Nanobody design against a Campylobacter Mrr domain protein

The target was a type IV restriction endonuclease Mrr domain-containing protein from Campylobacter, and the sequence used may represent just one domain of it. The modelled site lay toward the C-terminal end of that sequence, where helix, strand and loop residues came together.

Target sequence: MVEYIISFGLGSILTSGYFYIEIKKLNKQKEQEKIEKEKYIEELKQANIDKGIKYEFQIGRHFKGLGYKVYMKGVKEGKKDMGIDIIAYKDKEVLLIQCKNSIYPLKQDLIRKFIGDCHMYEKENNKYLNNKIIKRVIVSNSNMDKGCELYFQQHKVECNFLQIKEN

Starting nanobody (VHH) sequence: QVQLVESGGGLVQAGGSLRLSCAASGSQLGRSQMGWYRQAPGKQRELVATISSKPSIEYADSVKGRFTISRDNAKNTVYLQMNSLKPEDTAVYYCRHTLISEHFFWQYWGQGTQVTVSS

On the target, the site included helical Glu149, Phe152 and Gln153, a strand running from Asn160 to Gln163, and further strand residues Lys135 and Val137. Loops supplied Asn143, Met144, His155 and Val157 to Cys159. Residues are numbered sequentially along each chain, not by an antibody scheme. Every structure and binding outcome here is a prediction from a modelled interface, not a measurement.

Each round altered the baseline, meaning the best design up to that point. The first baseline was the starting nanobody, which could not be placed on the target with confidence.

Round 1 introduced R96M/S101F into the binder's CDR3, and the pair underperformed the baseline in silico. It replaced a positive charge and a small hydroxyl side chain with hydrophobic groups. Neither design had a reliable placement, so contacts could not explain the result, and neither change could be singled out.

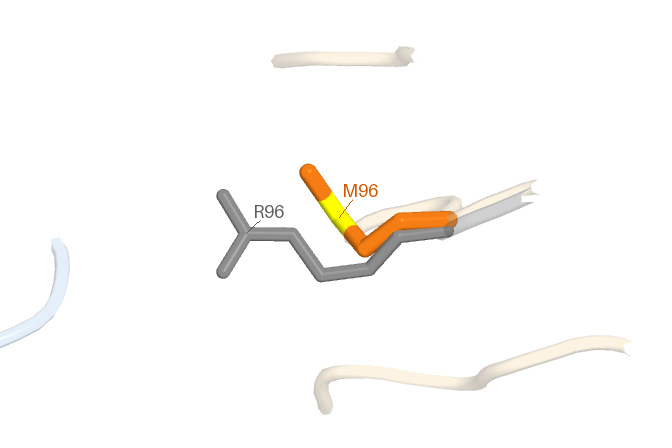
R96M is shown with no target residue near enough to draw; in the close-ups, the old side chain is gray, the new one orange and target residues blue. Throughout, dashed lines are the polar contacts of just the one model drawn; the description keeps to bonds found in a majority of the models.

Round 2 tried F105D, a predicted loss. A large aromatic ring in CDR3 gave way to a short, negatively charged side chain. Losing nonpolar surface may have mattered, but the binding geometry was uncertain both before and after.

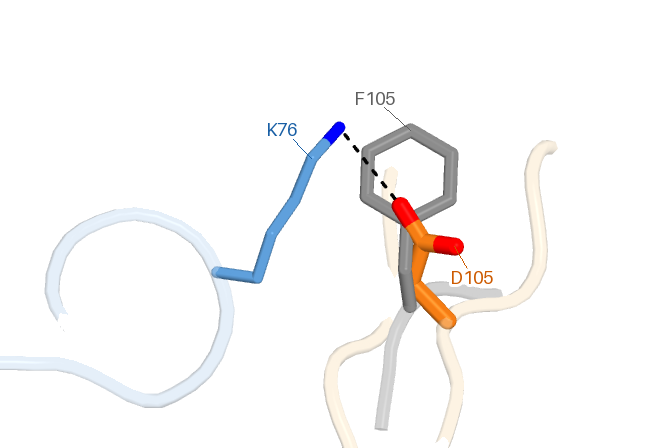
F105D is shown with target Lys76.

In round 3, H103L underperformed in silico. Leucine kept some bulk at this CDR3 position while giving up the hydrogen-bonding ability of histidine's ring. The nanobody still had no dependable position on the target, leaving no contacts to compare.

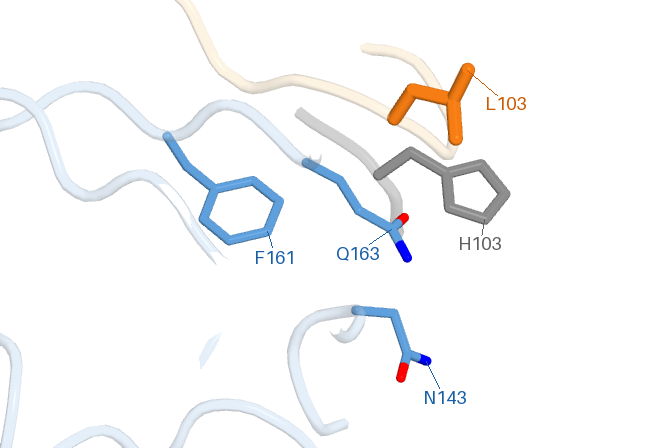
H103L is shown with target Asn143, Phe161 and Gln163.

W106R, in round 4, brought a predicted loss. The largest aromatic side chain of CDR3 became a flexible, positively charged one. The modelled complex remained too uncertain to supply a structural reason.

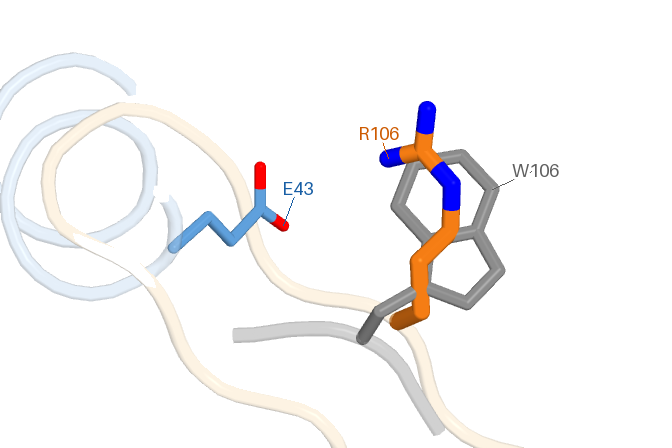
W106R is shown with target Glu43.

Round 5 made R96L alone and underperformed the baseline in silico. As in round 1, a hydrophobic residue replaced the arginine at the base of CDR3. Both results were consistent with a preference for arginine's charge or hydrogen-bond donors, though no trustworthy contacts were available to test that idea.

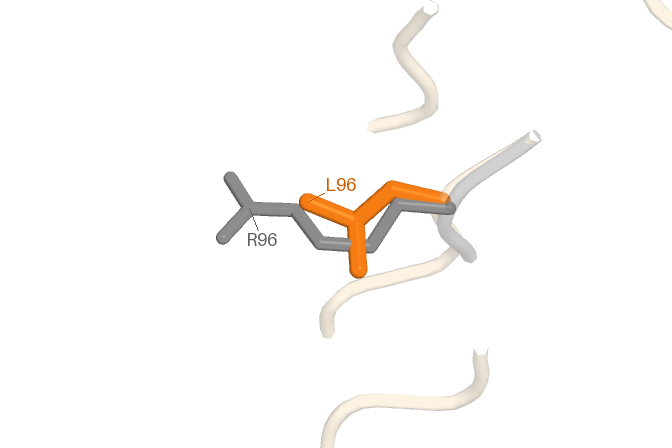
R96L is shown with no target residue close enough to draw.

Round 6 tested H103G, and the result was a predicted loss. Glycine removed the side chain and would be expected to loosen the loop. The placement stayed unresolved, so all that could be said was that neither leucine nor glycine had improved on histidine.

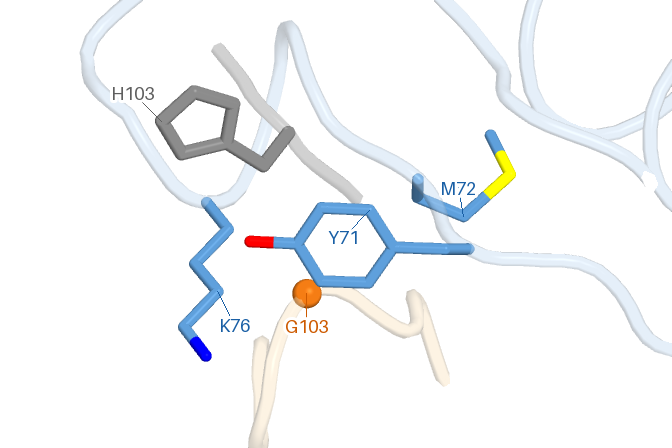
H103G is shown with target Tyr71, Met72 and Lys76.

Round 7 combined F105S/Y108F, which underperformed in silico. One CDR3 change exchanged a ring for a small polar group, and the other removed tyrosine's hydroxyl. Their effects could not be separated, and there was no reliable interface to inspect. The starting sequence remained the baseline.

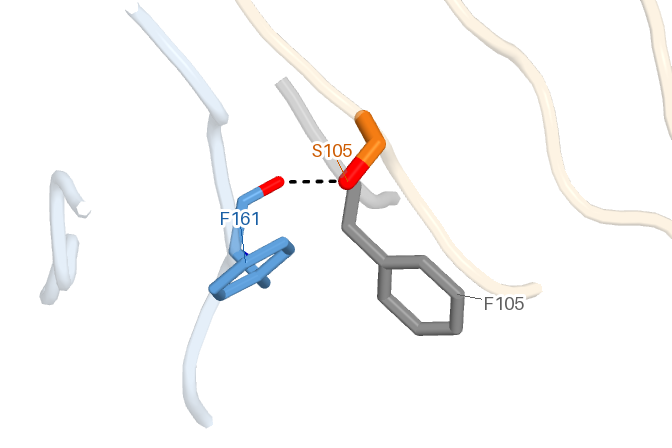
F105S is shown with target Phe161.

In round 8, H103N outperformed the baseline in silico and was carried forward. The nanobody now had a confident placement, in which its Asn103 rested against target Gln163 and the two residues were hydrogen bonded backbone to backbone. That bond did not use the asparagine side chain, so the benefit may have been partly indirect. A compact polar amide perhaps fitted beside Gln163 and supported a suitable loop shape better than bulkier histidine, hydrophobic leucine or flexible glycine.

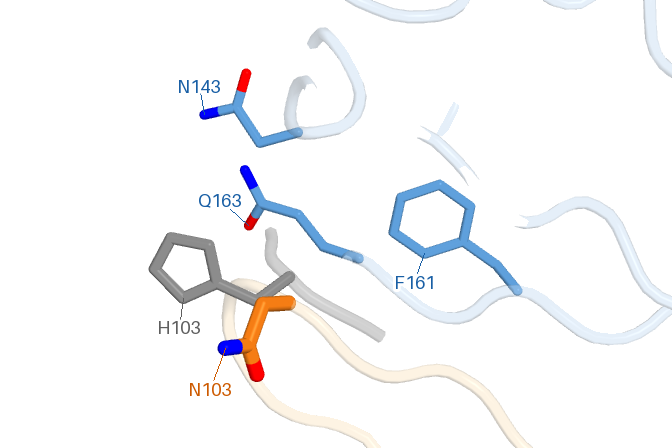
H103N is shown with target Asn143, Phe161 and Gln163.

Round 9 tried I100Y, a predicted gain that became the new baseline. Both the old isoleucine and the new tyrosine only grazed target Gln153, so the contacts of this CDR3 residue did not explain the gain. Elsewhere, binder Trp106 began to pack against target Leu162, while binder Gln107 lost a hydrogen bond to the backbone of target Cys159. The larger aromatic residue may have altered how the loop sat as a whole.

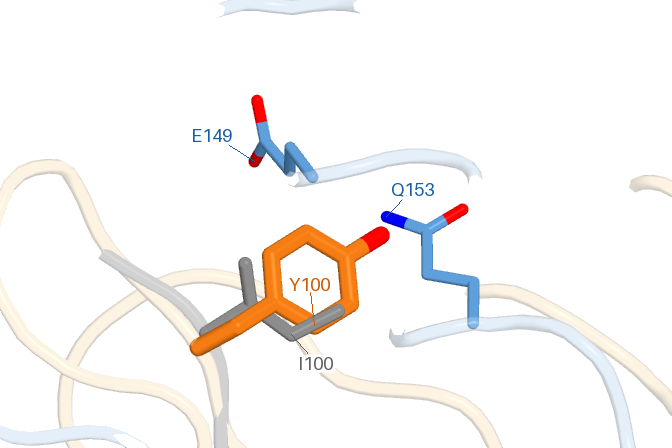
I100Y is shown with target Glu149 and Gln153.

F105N, in round 10, produced a large predicted loss. In the baseline, binder Phe105 lay against Phe152 and Gln153 of the target helix, while its backbone hydrogen bonded to that of target Phe161 in the strand. With asparagine there, the nanobody could no longer be placed reliably. Asparagine could in principle have made the same backbone bond, which suggested that the ring's packing helped hold this segment against the strand.

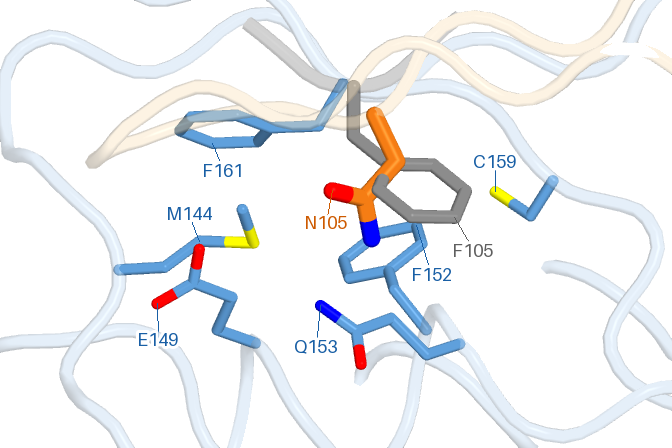
F105N is shown with target Met144, Glu149, Phe152, Gln153, Cys159 and Phe161.

Round 11 made F104G, which underperformed by a wide margin in silico. Binder Phe104, in CDR3, had made only slight contact with target Phe161 and Leu162, yet the glycine variant lacked a well-defined binding mode. Such light contact did not account for the size of the loss. One possibility was that glycine made the backbone too mobile between binder Asn103 and Phe105, both of which bonded to the target strand.

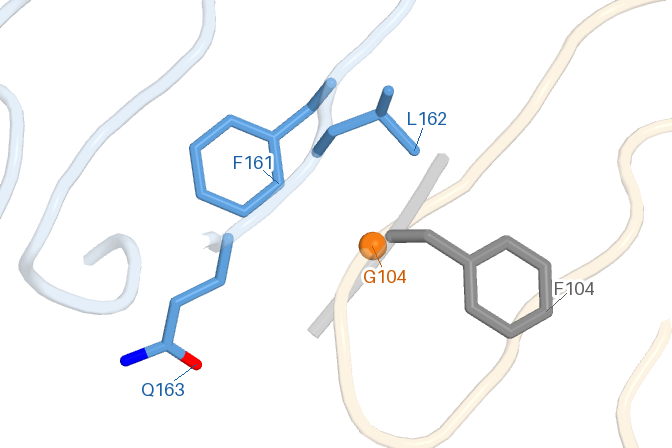
F104G is shown with target Phe161, Leu162 and Gln163.

Round 12 combined Q33I/Q107I for a large predicted gain, and both changes entered the baseline. In CDR1, Gln33 had only brushed target Gln153, whereas Ile33 packed against it. In CDR3, Gln107 had hydrogen bonded to the backbone of target Val157. Ile107 gave up that bond and lay against target Glu158, keeping the hydrogen bond from its own backbone to target Asn160. Binder Trp106 also lost its packing against target Leu162.

Glutamine and glutamate have nonpolar methylene groups beneath their polar tips, so the isoleucines may have found useful packing surface on these target residues. Because the changes arrived together, neither could be given the credit alone.

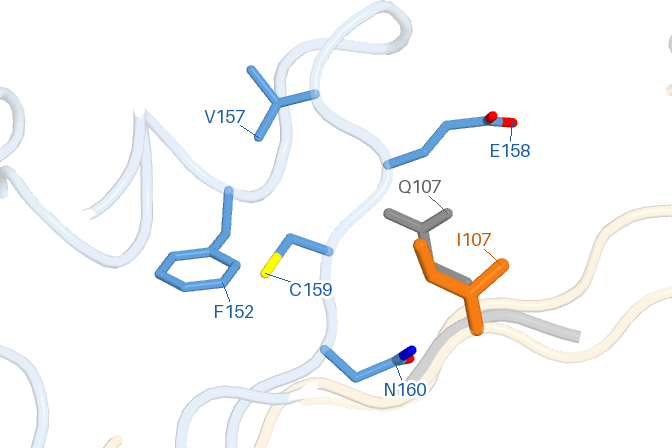
Q107I is shown with target Phe152, Val157, Glu158, Cys159 and Asn160.

In round 13, I107F greatly underperformed the baseline in silico. Binder Ile107 had contacted target Glu158 and bonded through its backbone to Asn160, but the phenylalanine variant had no credible placement. Hydrophobicity alone was apparently not enough. A long, rigid ring may have fitted poorly in a space that accepted flexible glutamine and compact isoleucine.

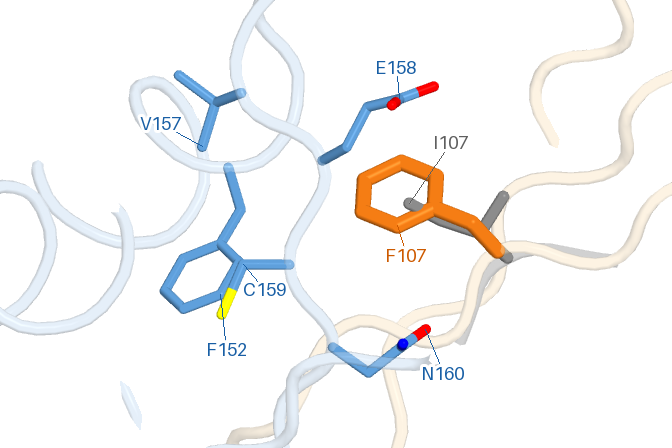
I107F is shown with target Phe152, Val157, Glu158, Cys159 and Asn160.

Round 14 applied F105N to the baseline carrying Ile33 and Ile107, and the predicted loss was again large. Binder Phe105 had still linked target Phe152 and Gln153 with the backbone of Phe161, and replacing it once more left the complex uncertain. The packing added in round 12 did not appear to compensate for the ring.

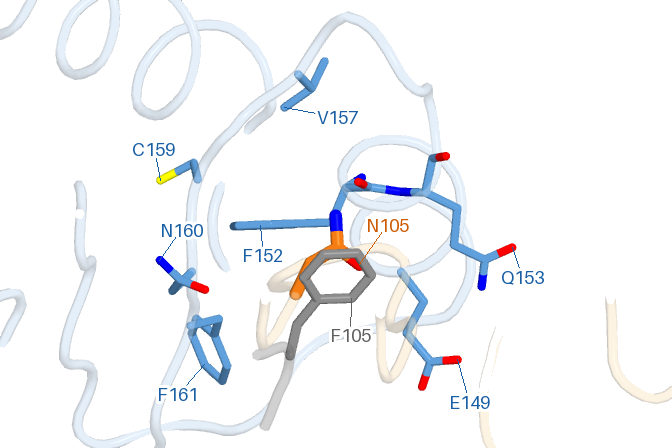
F105N is shown with target Glu149, Phe152, Gln153, Val157, Cys159, Asn160 and Phe161.

Round 15 tested E102K/F105N, which underperformed heavily in silico. Binder Glu102, in CDR3, had rested against target Asn143 and shared a backbone hydrogen bond with target Met144. The variant reversed that residue's charge and also removed the Phe105 ring from the target helix, and no reliable interface remained. Since F105N alone had already caused a large loss, this round said little about lysine at position 102.

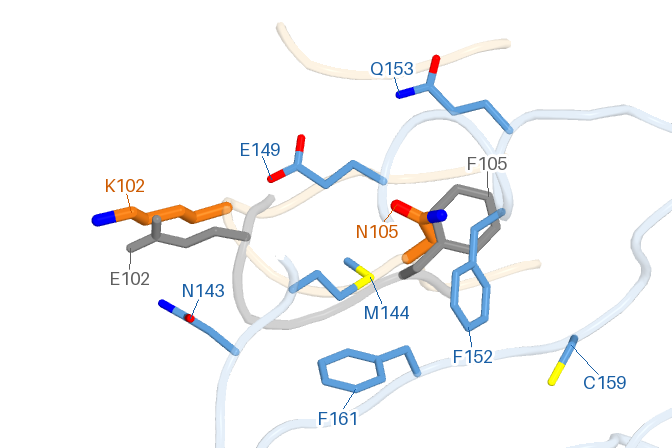
E102K/F105N is shown with target Asn143, Met144, Glu149, Phe152, Gln153, Cys159 and Phe161.

F105L, in round 16, gave a large predicted loss. Leucine kept the position hydrophobic, but the arrangement that Phe105 had made with target Phe152, Gln153 and Phe161 gave way to an uncertain placement. Taken with the other replacements at this position, the result suggested that the size and flat aromatic face of phenylalanine mattered beyond its nonpolar character.

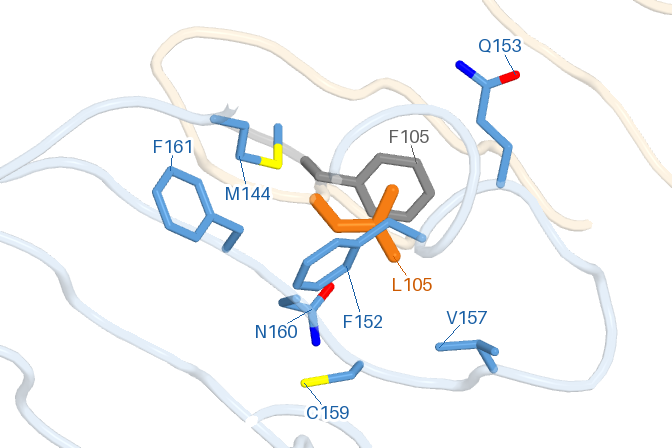
F105L is shown with target Met144, Phe152, Gln153, Val157, Cys159, Asn160 and Phe161.

The best design overall was the one from round 12, carrying Q33I/I100Y/H103N/Q107I. It far outperformed the starting nanobody in silico, and its interface was predicted with confidence.

Final sequence: QVQLVESGGGLVQAGGSLRLSCAASGSQLGRSIMGWYRQAPGKQRELVATISSKPSIEYADSVKGRFTISRDNAKNTVYLQMNSLKPEDTAVYYCRHTLYSENFFWIYWGQGTQVTVSS

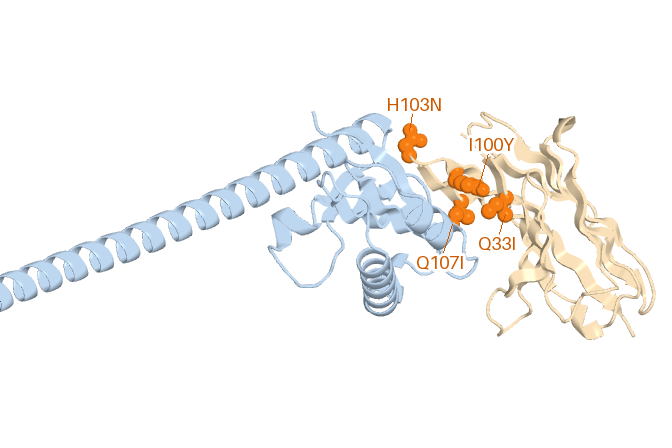
The whole final complex is shown with the target in pale blue, the binder in pale orange and the side chains that differ from the start as orange spheres.

Several unchanged binder residues took part in the final model. Arg31 in CDR1 formed a salt bridge with target Glu149, as did framework Arg45 with target Glu158. Framework Leu47 lay against target His155, whose backbone accepted a hydrogen bond from binder Arg96. Binder Trp106 packed against target Lys135, Val137 and Asn160. Among the changed residues, Tyr100 now packed against target Gln153, as did Ile33.

Overall, the predictions favored a binder whose CDR3 backbone hydrogen bonded to the target strand through positions 103, 105 and 107, and to target Met144 through position 102. The clearest side-chain preferences were phenylalanine at 105, against target Phe152 and Gln153, and compact, polar asparagine at 103, beside target Gln163. Tyrosine was favored at 100, and isoleucines at 33 and 107 were favored as a pair. The arginines facing the target's glutamates looked complementary, though they were never varied. The predictions argued against polar residues or leucine at 105, glycine at 103 or 104, leucine at 103 and phenylalanine at 107. On weaker evidence, from designs without a reliable placement, they also favored keeping Arg96 over a hydrophobic residue and Trp106 over arginine.